Side-chain replacements in an antibody Fv against a DUF3108 domain-containing protein

The target is a bacterial DUF3108 domain-containing protein.

Target sequence: MYVGETINVIASFGLPYKIRPVRFKWSGRLFDVKEITYTWKTKEGKRNIYHFSVTDGKSLYELVFDTDSLIWRLENLEA

Starting Fv, numbered sequentially along each chain: VH: QVQLVQSGAEVKKPGASVKVSCKAFGYTSTGRPMHWVRQAPGQGLEWVGWIDTYSGSTNYAQKFQGRVTMTRDTSISTAYMELSRLRSDDTAVYYCARRTFSLNIKVIWGQGTMVTVSS VL: DIQMTQSPSSVSASVGDRVTIACRASESVGSLLNWYQQRPGKAPQLLIYAASNLASGVPSRFSGSGSGTDFTLTINSLQPEDFATYYCQQTGSNPHTFGGGTKLEIK

Computed backbone of the complex, before any changes:
Amino acid sequence: MYVGETINVIASFGLPYKIRPVRFKWSGRLFDVKEITYTWKTKEGKRNIYHFSVTDGKSLYELVFDTDSLIWRLENLEA
Amino acid sequence: QVQLVQSGAEVKKPGASVKVSCKAFGYTSTGRPMHWVRQAPGQGLEWVGWIDTYSGSTNYAQKFQGRVTMTRDTSISTAYMELSRLRSDDTAVYYCARRTFSLNIKVIWGQGTMVTVSS
Amino acid sequence: DIQMTQSPSSVSASVGDRVTIACRASESVGSLLNWYQQRPGKAPQLLIYAASNLASGVPSRFSGSGSGTDFTLTINSLQPEDFATYYCQQTGSNPHTFGGGTKLEIK
Repeated sequence: MYVGETINVIASFGLPYKIRPVRFKWSGRLFDVKEITYTWKTKEGKRNIYHFSVTDGKSLYELVFDTDSLIWRLENLEA
Repeated sequence: QVQLVQSGAEVKKPGASVKVSCKAFGYTSTGRPMHWVRQAPGQGLEWVGWIDTYSGSTNYAQKFQGRVTMTRDTSISTAYMELSRLRSDDTAVYYCARRTFSLNIKVIWGQGTMVTVSS
Repeated sequence: DIQMTQSPSSVSASVGDRVTIACRASESVGSLLNWYQQRPGKAPQLLIYAASNLASGVPSRFSGSGSGTDFTLTINSLQPEDFATYYCQQTGSNPHTFGGGTKLEIK
């Protein structure tokens, strides 16, 4: 399901992932990232975009991070 | 169920171009990369690149930069890979592949397209 | 580009054996490593994703382990249908490079 909403994310910076989402807030709920199962990186115009497929143990989420604006989005979920 | 169907085998001369298509059936998941992977006869798998079918953003292996172009037509759920200035060592089976966005994790592969480059 | 080195390049084993295949990355990929099985004349099939997770429909005799740079695919109690070539692939950095493959031959 497409969502396309700006969210707040707690992320860890460093190796091995460089940028690792740890926890995010959406619709007043807090979600813990249990595992990152897939990543890819795109360049959209001048913007470098990081994509993460993550699970909280129950559902799948696609988190997207724009390195220029420093804004995170929840793009998709699958329950 | 999800299926990727590729265009038929091609025979080309050195210096020509080839355009391989990959049509998705059964399930559409936009915002997911379509990968292109090739395999020369008797050799291993080699990643060519991917296209994000939502944004049209591409990423190519450095070896193919300047010779490969990946596009998509979302209206017919089809991705394309075009390889130009073909040479004999481009002879390979070319696969498209996409990881599902599903709780049952899979990678769906096309059947492969044989491209033969010979004089 | 991250270089992926598989070993051995080939292995001969008997039905019922335990077989291990190694994959080493030139730099850390965290846990973002896939294993594929490719039977002759067929497209590859995903076995393991994110180092240790079994893909849907894959028999439990397959397992994956490792993180960082060193990874292992293990096949417990080898079956005749496991005769194939096995590839690792890292998905932590563009390009998503493959290892050179390991051909498993049944004695």

Every structure and every effect on binding described here is a computed prediction rather than a measurement.

1. Replacing heavy Asp52 with Met is computed to be strongly unfavorable. In the starting design, this CDR-H2 aspartate rests against target Thr42, whereas the mutant cannot be placed reliably on the target. The site may need a short polar side chain, although no new contacts are available to confirm this. The starting sequence remains the working design.

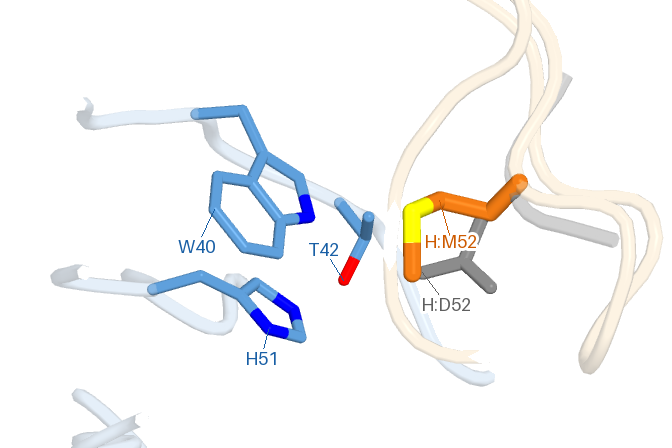
Heavy Asp52 to Met, with the old side chain in gray, the new one in orange, and target Trp40, Thr42 and His51 in blue. Dashes in these pictures mark polar contacts in a single prediction; the text counts only contacts that most of the models share.

2. Heavy Ser55 to Gly is computed to be neutral and is not retained. The serine, also in CDR-H2, only grazes target Glu44, and glycine makes no lasting contact, so little appears to be lost with the hydroxyl group.

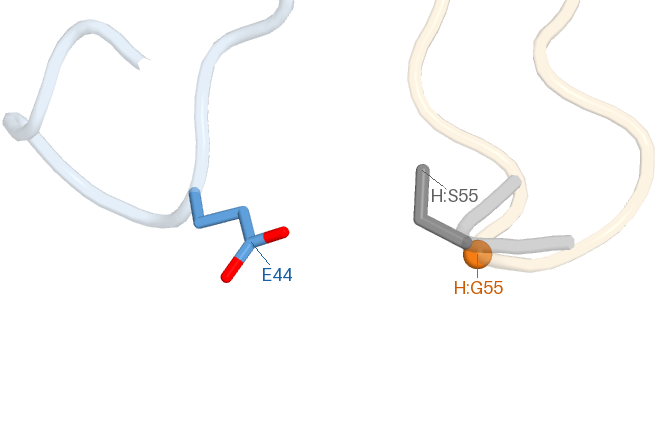
Heavy Ser55 to Gly, shown with target Glu44.

3. For heavy Tyr54 to Lys, the computed effect is favorable. The tyrosine has no stable partner on the target, while the lysine reaches from CDR-H2 to form a salt bridge with target Glu75. Pairing a flexible, positively charged side chain with this carboxylate probably explains the gain. Lys54 enters the working design.

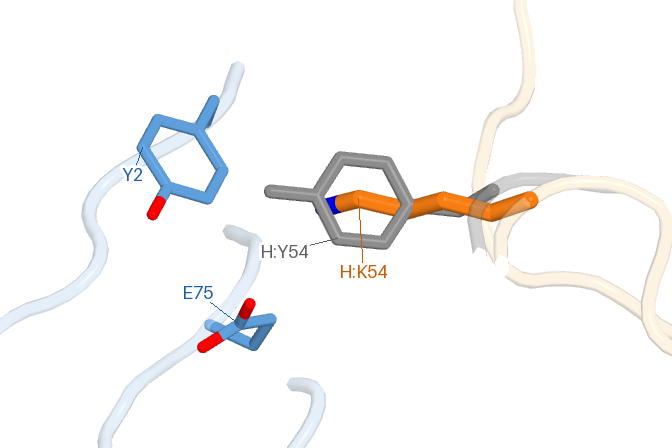
Heavy Tyr54 to Lys, shown with target Tyr2 and Glu75.

4. The mutant carrying light Ser31 to Met is computed to be unfavorable and is set aside. This CDR-L1 position hydrogen-bonds to target Tyr17 through its backbone, and the bond survives the replacement. Elsewhere, heavy Trp50 gains contact with target Trp40, while heavy Leu103 leaves target Ala79. These shifts do not clearly explain the result.

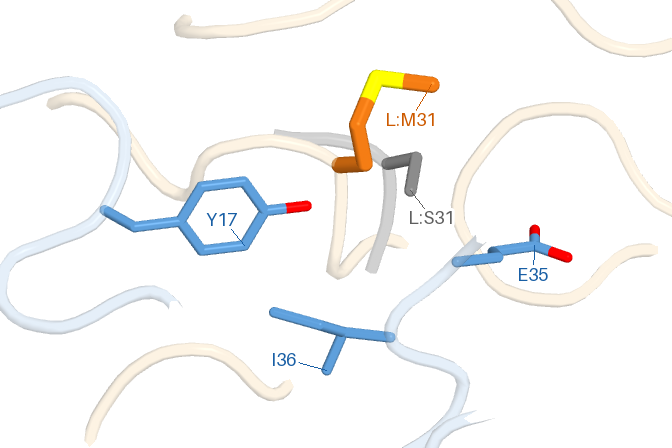
Light Ser31 to Met, near target Tyr17, Glu35 and Ile36.

5. In CDR-H1, heavy Thr30 to Ile makes essentially no computed difference. Threonine brushes target Glu62 and Asn76, and isoleucine holds no steady contact, which suggests that this position contributes little. The working design keeps threonine.

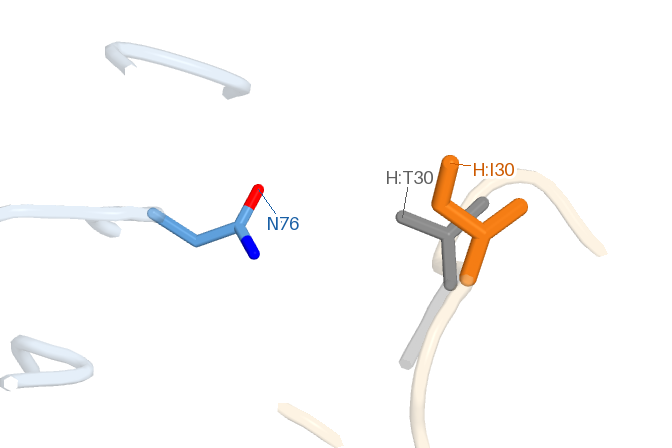
Heavy Thr30 to Ile, shown with target Asn76.

6. Heavy Asp52 to Leu is computed to be highly unfavorable. The aspartate lies against target Thr42, but with leucine, as with methionine, no dependable bound arrangement emerges. Similar results from a branched and an unbranched hydrophobic residue suggest that the polarity or compactness of aspartate matters here, and it stays.

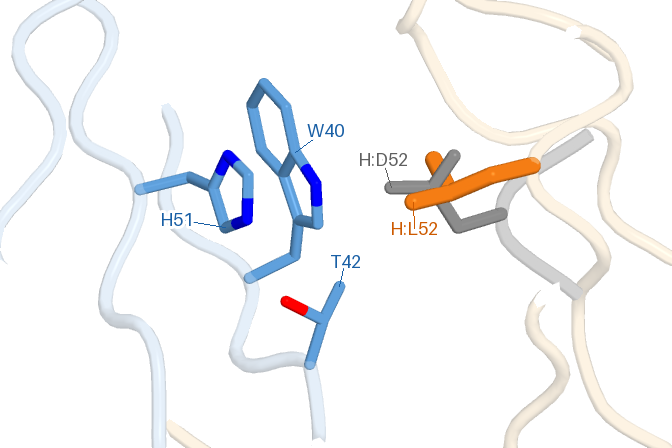
Heavy Asp52 to Leu, near target Trp40, Thr42 and His51.

7. With light Thr91 to Asn, the computed outcome is unchanged. Both residues sit against target Tyr38 and make a backbone hydrogen bond from CDR-L3 to target Thr39. Heavy Arg99 loses a hydrogen bond and packing at target Thr37, perhaps offset by new contact between heavy Trp50 and target Trp40. The replacement is not adopted.

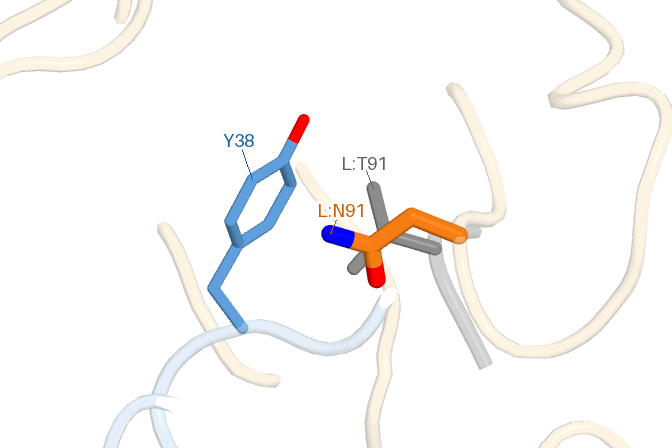
Light Thr91 to Asn, beside target Tyr38.

8. Together, heavy Leu103 to Met and light Tyr49 to Asp are computed to be unfavorable. In the working design, the CDR-H3 leucine contacts target Ser59 and Ala79, and the framework tyrosine covers target Thr37. The mutant docks differently, with Met103 just reaching target Glu44 and Asp49 hydrogen-bonding to the backbone of target Tyr2. Lost packing may unsettle the original arrangement, but the two effects cannot be separated. Neither replacement is kept.

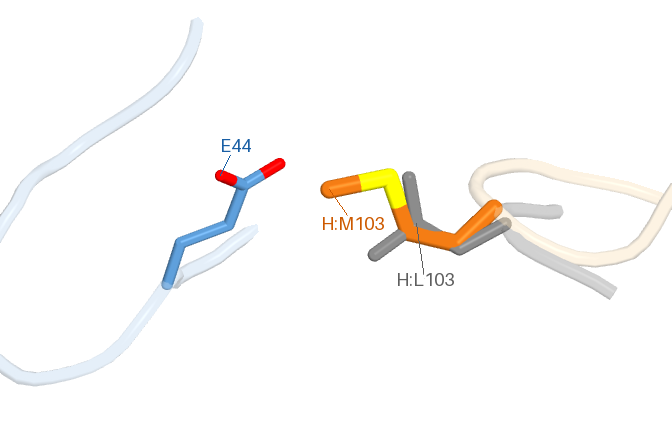
Heavy Leu103 to Met near target Glu44, with the old binder superimposed on the new pose.

9. Heavy Thr53 to Ile, in CDR-H2, is computed to be neutral and is not carried forward. Neither side chain engages the target consistently. Heavy Leu103 gains packing with target Leu60 and heavy Arg99 loses packing with target Thr37, apparently to no net effect.

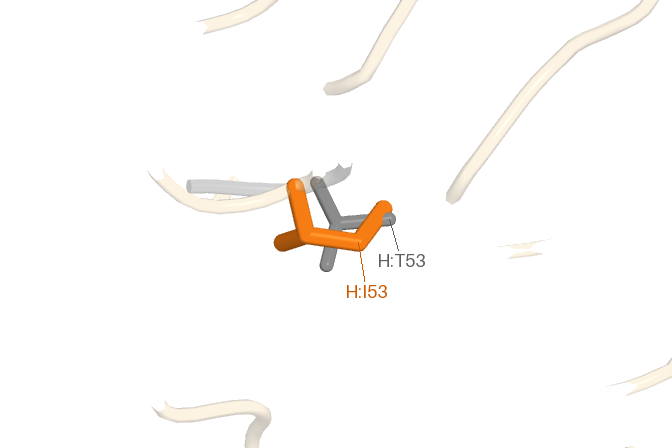
Heavy Thr53 to Ile, with no target residue near enough to be drawn.

10. The combination of heavy Ser57 to Asp and light Thr91 to Tyr is computed to be favorable. Asp57, in CDR-H2, preserves the serine's contact with target Thr42 and its hydrogen bond to the backbone of target Lys43. It also lies against that lysine, whose charge it complements. Tyr91 still contacts target Tyr38, but exchanges the backbone bond to target Thr39 for a hydrogen bond to the main chain of target Thr37. Heavy Arg99 gives up a bond and packing at Thr37, while light Ala50 meets target Glu35. Either replacement or both could be responsible, and both join the working design.

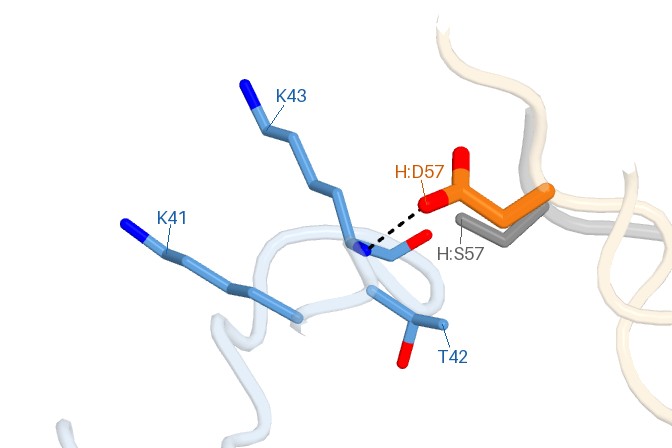
Heavy Ser57 to Asp, alongside target Lys41, Thr42 and Lys43.

11. Pairing heavy Pro33 to Leu with light Tyr91 to Asn gives an unfavorable computed result. Leucine keeps the CDR-H1 proline's contact with target Trp40. Asn91 stays against target Tyr38 but trades the bond to the target Thr37 backbone for the earlier one to Thr39. Among other shifts, heavy Asp52 loses a hydrogen bond to target Trp40 and its contact with Thr42, and heavy Arg32 swaps a bond to target Ser53 for a salt bridge with Glu62. Disturbing the sensitive Asp52 may contribute, though neither replacement can be singled out. Both are dropped.

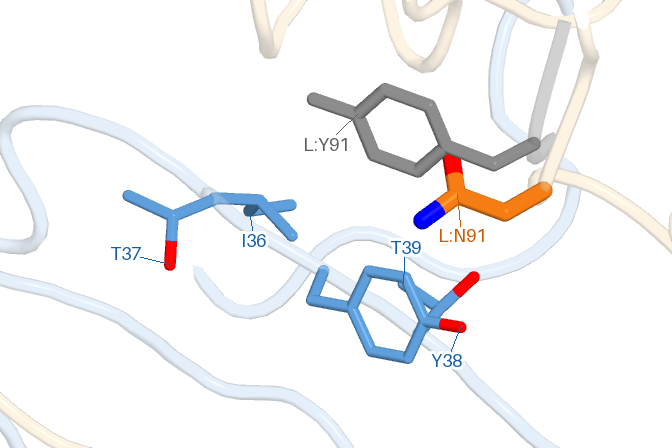
Light Tyr91 to Asn, alongside target Ile36, Thr37, Tyr38 and Thr39.

12. Light Gly30 to Thr is computed to be unfavorable. Threonine presses against target Pro16 and Tyr17, which glycine only skims, but light Ser31 loses its backbone hydrogen bond to Tyr17 and light Leu32 moves from that tyrosine to target Thr39. Heavy Ser55 also parts from target Glu44. The added bulk plausibly displaces CDR-L1, costing more than the new contact provides. Glycine is retained.

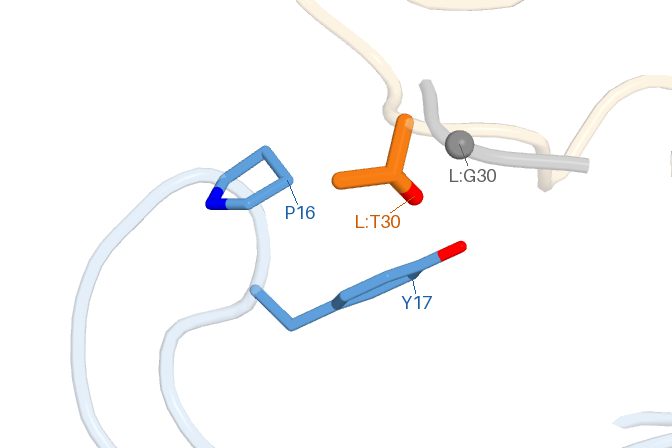
Light Gly30 to Thr, beside target Pro16 and Tyr17.

13. A mutant with heavy Ser55 to Gly and heavy Leu103 to Tyr is computed to be unfavorable and is discarded. Glycine removes the packing that Ser55 now makes with target Glu44. Tyrosine keeps the leucine's contacts with target Lys58 and Ser59 and adds a hydrogen bond to the backbone of target Gly57. Light Ser31 gains a bond to target Tyr17, but heavy Asp52 loses its bond to target Trp40 and light Ala50 leaves target Glu35. The losses may outweigh the new bonds, though this mutant alone cannot show which replacement causes them.

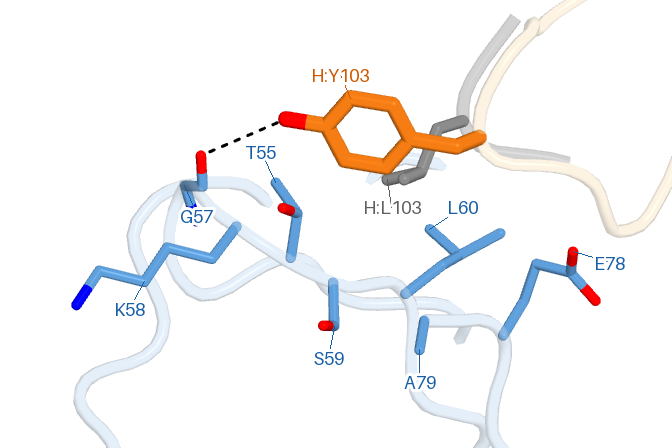
Heavy Leu103 to Tyr, among target residues including Gly57, Lys58, Ser59 and Leu60.

14. Heavy Asp57 to Lys and heavy Leu103 to Gln are jointly computed to be unfavorable. Lys57 loses the aspartate's packing and its bond to the target Lys43 backbone, and only brushes target Lys43 and Glu44, possibly because the two lysines repel. Position 103 turns from target Lys58 and Ser59 to contact Ala79 and bond to its backbone. The light chain gains hydrogen bonds to target Tyr17 and Ile36, while heavy Asp52 again loses its bond to target Trp40. The cause cannot be assigned to one replacement, and the working design stands.

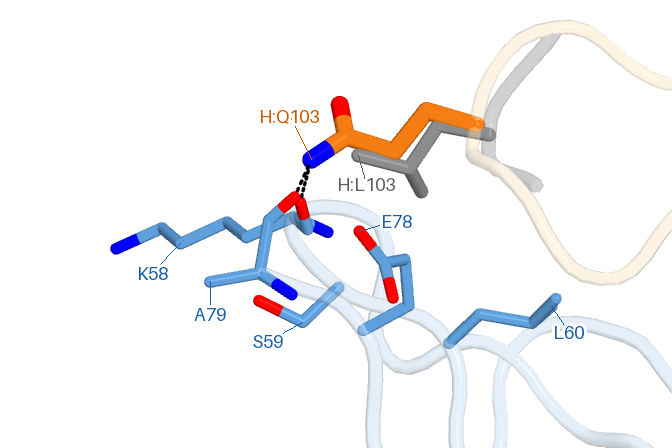
Heavy Leu103 to Gln, near target Lys58, Ser59, Leu60, Glu78 and Ala79.

15. The computed effect of light Pro95 to His is favorable. Neither residue has a steady contact with the target, but the CDR-L3 neighbors gain some: light Asn94 settles against target Lys41 and hydrogen-bonds to its backbone, and light His96 meets target Tyr38. In exchange, heavy Trp50 leaves Lys41 and light Asn53 loses its bond to target Glu35. Removing the proline ring may free the loop to fit the target strand more closely. His95 is carried forward.

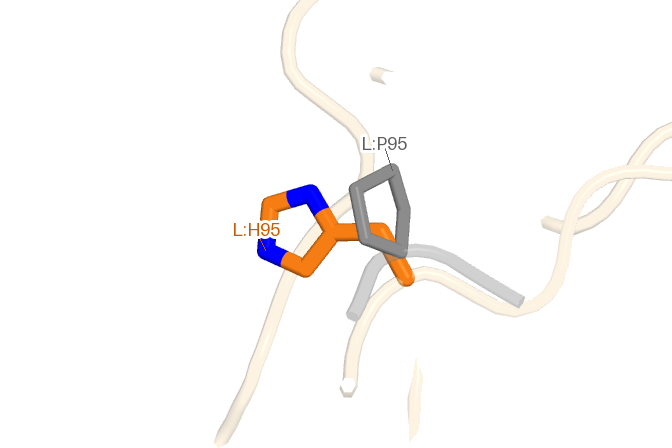
Light Pro95 to His, with no target residue close enough to be shown.

16. On its own, heavy Leu103 to Tyr is computed to be unfavorable, so leucine stays. Both side chains lie against target Lys58 and Ser59, and the contacts offer no explanation. The result does suggest that tyrosine accounts for at least part of the penalty in mutant 13.

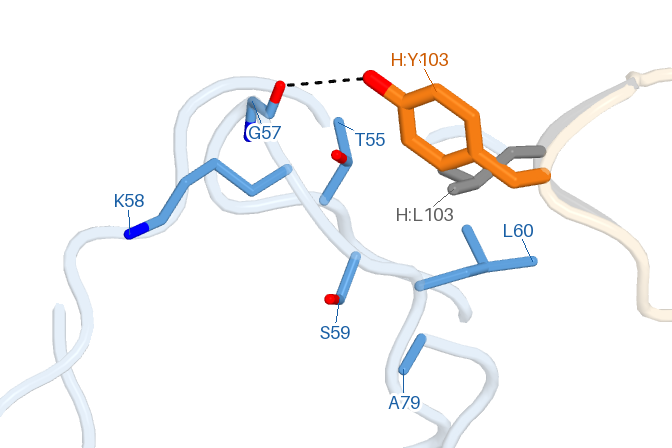
Heavy Leu103 to Tyr, with target residues including Thr55, Lys58, Ser59 and Ala79.

17. Heavy Pro33 to Met is computed to be strongly unfavorable and is not kept. Methionine contacts target Tyr38 and Trp40 just as proline does, and the light chain even gains contacts with target Glu35 and Ile36, so the contacts leave the penalty unexplained. One possibility, consistent with the leucine in mutant 11, is that compact, rigid proline fits these aromatic rings better than a longer side chain.

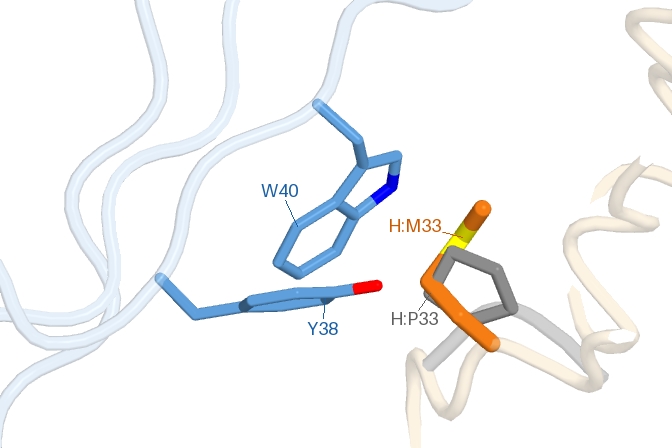
Heavy Pro33 to Met, beside target Tyr38 and Trp40.

The best design is mutant 15, which carries heavy Tyr54 to Lys, heavy Ser57 to Asp, light Thr91 to Tyr and light Pro95 to His. It is computed to be far more favorable than the starting design, and its interface is predicted with moderate confidence.

Final Fv: VH: QVQLVQSGAEVKKPGASVKVSCKAFGYTSTGRPMHWVRQAPGQGLEWVGWIDTKSGDTNYAQKFQGRVTMTRDTSISTAYMELSRLRSDDTAVYYCARRTFSLNIKVIWGQGTMVTVSS VL: DIQMTQSPSSVSASVGDRVTIACRASESVGSLLNWYQQRPGKAPQLLIYAASNLASGVPSRFSGSGSGTDFTLTINSLQPEDFATYYCQQYGSNHHTFGGGTKLEIK

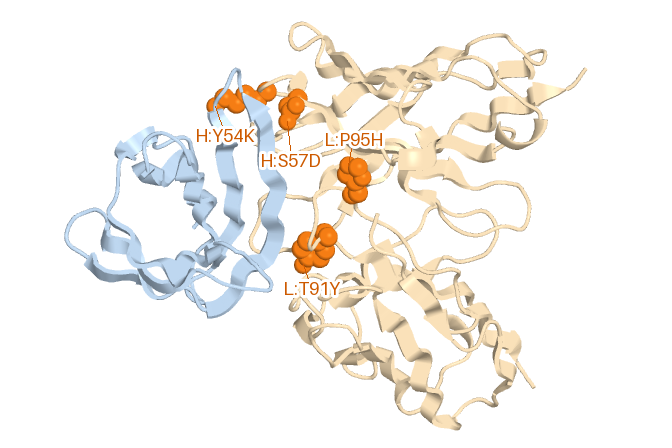
The final complex, with the target in pale blue, the binder in pale orange, and side chains that differ from the start as orange spheres.

The predictions favor a binder that follows the target strand from Glu35 to Glu44, packing against its side chains and hydrogen-bonding to its backbone. Target Tyr38 and Trp40 are met by the rings of heavy Pro33, His35 and Trp50 and light Tyr91 and His96. Polar groups on heavy Asp57 and Arg99 and light Tyr91 and Asn94 bond to the strand's main chain, and the short, acidic heavy Asp52 engages target Trp40 and Thr42. Beyond this strand, the aromatic heavy Phe101, which is never varied, covers target Leu60 through Glu62 and Asn76 through Glu78, while the aliphatic heavy Leu103 and light Leu32 contact target loops.

The predictions also favor lysine at heavy 54, although its salt bridge is not among the final design's main contacts, and histidine over proline at light 95. Heavy Asp57 and light Tyr91 are supported only as a pair. The clearest choices to avoid are methionine or leucine at heavy 52 and methionine at heavy 33, followed by tyrosine at heavy 103, threonine at light 30 and methionine at light 31. An added contact does not by itself improve predicted binding, particularly when neighboring residues lose theirs.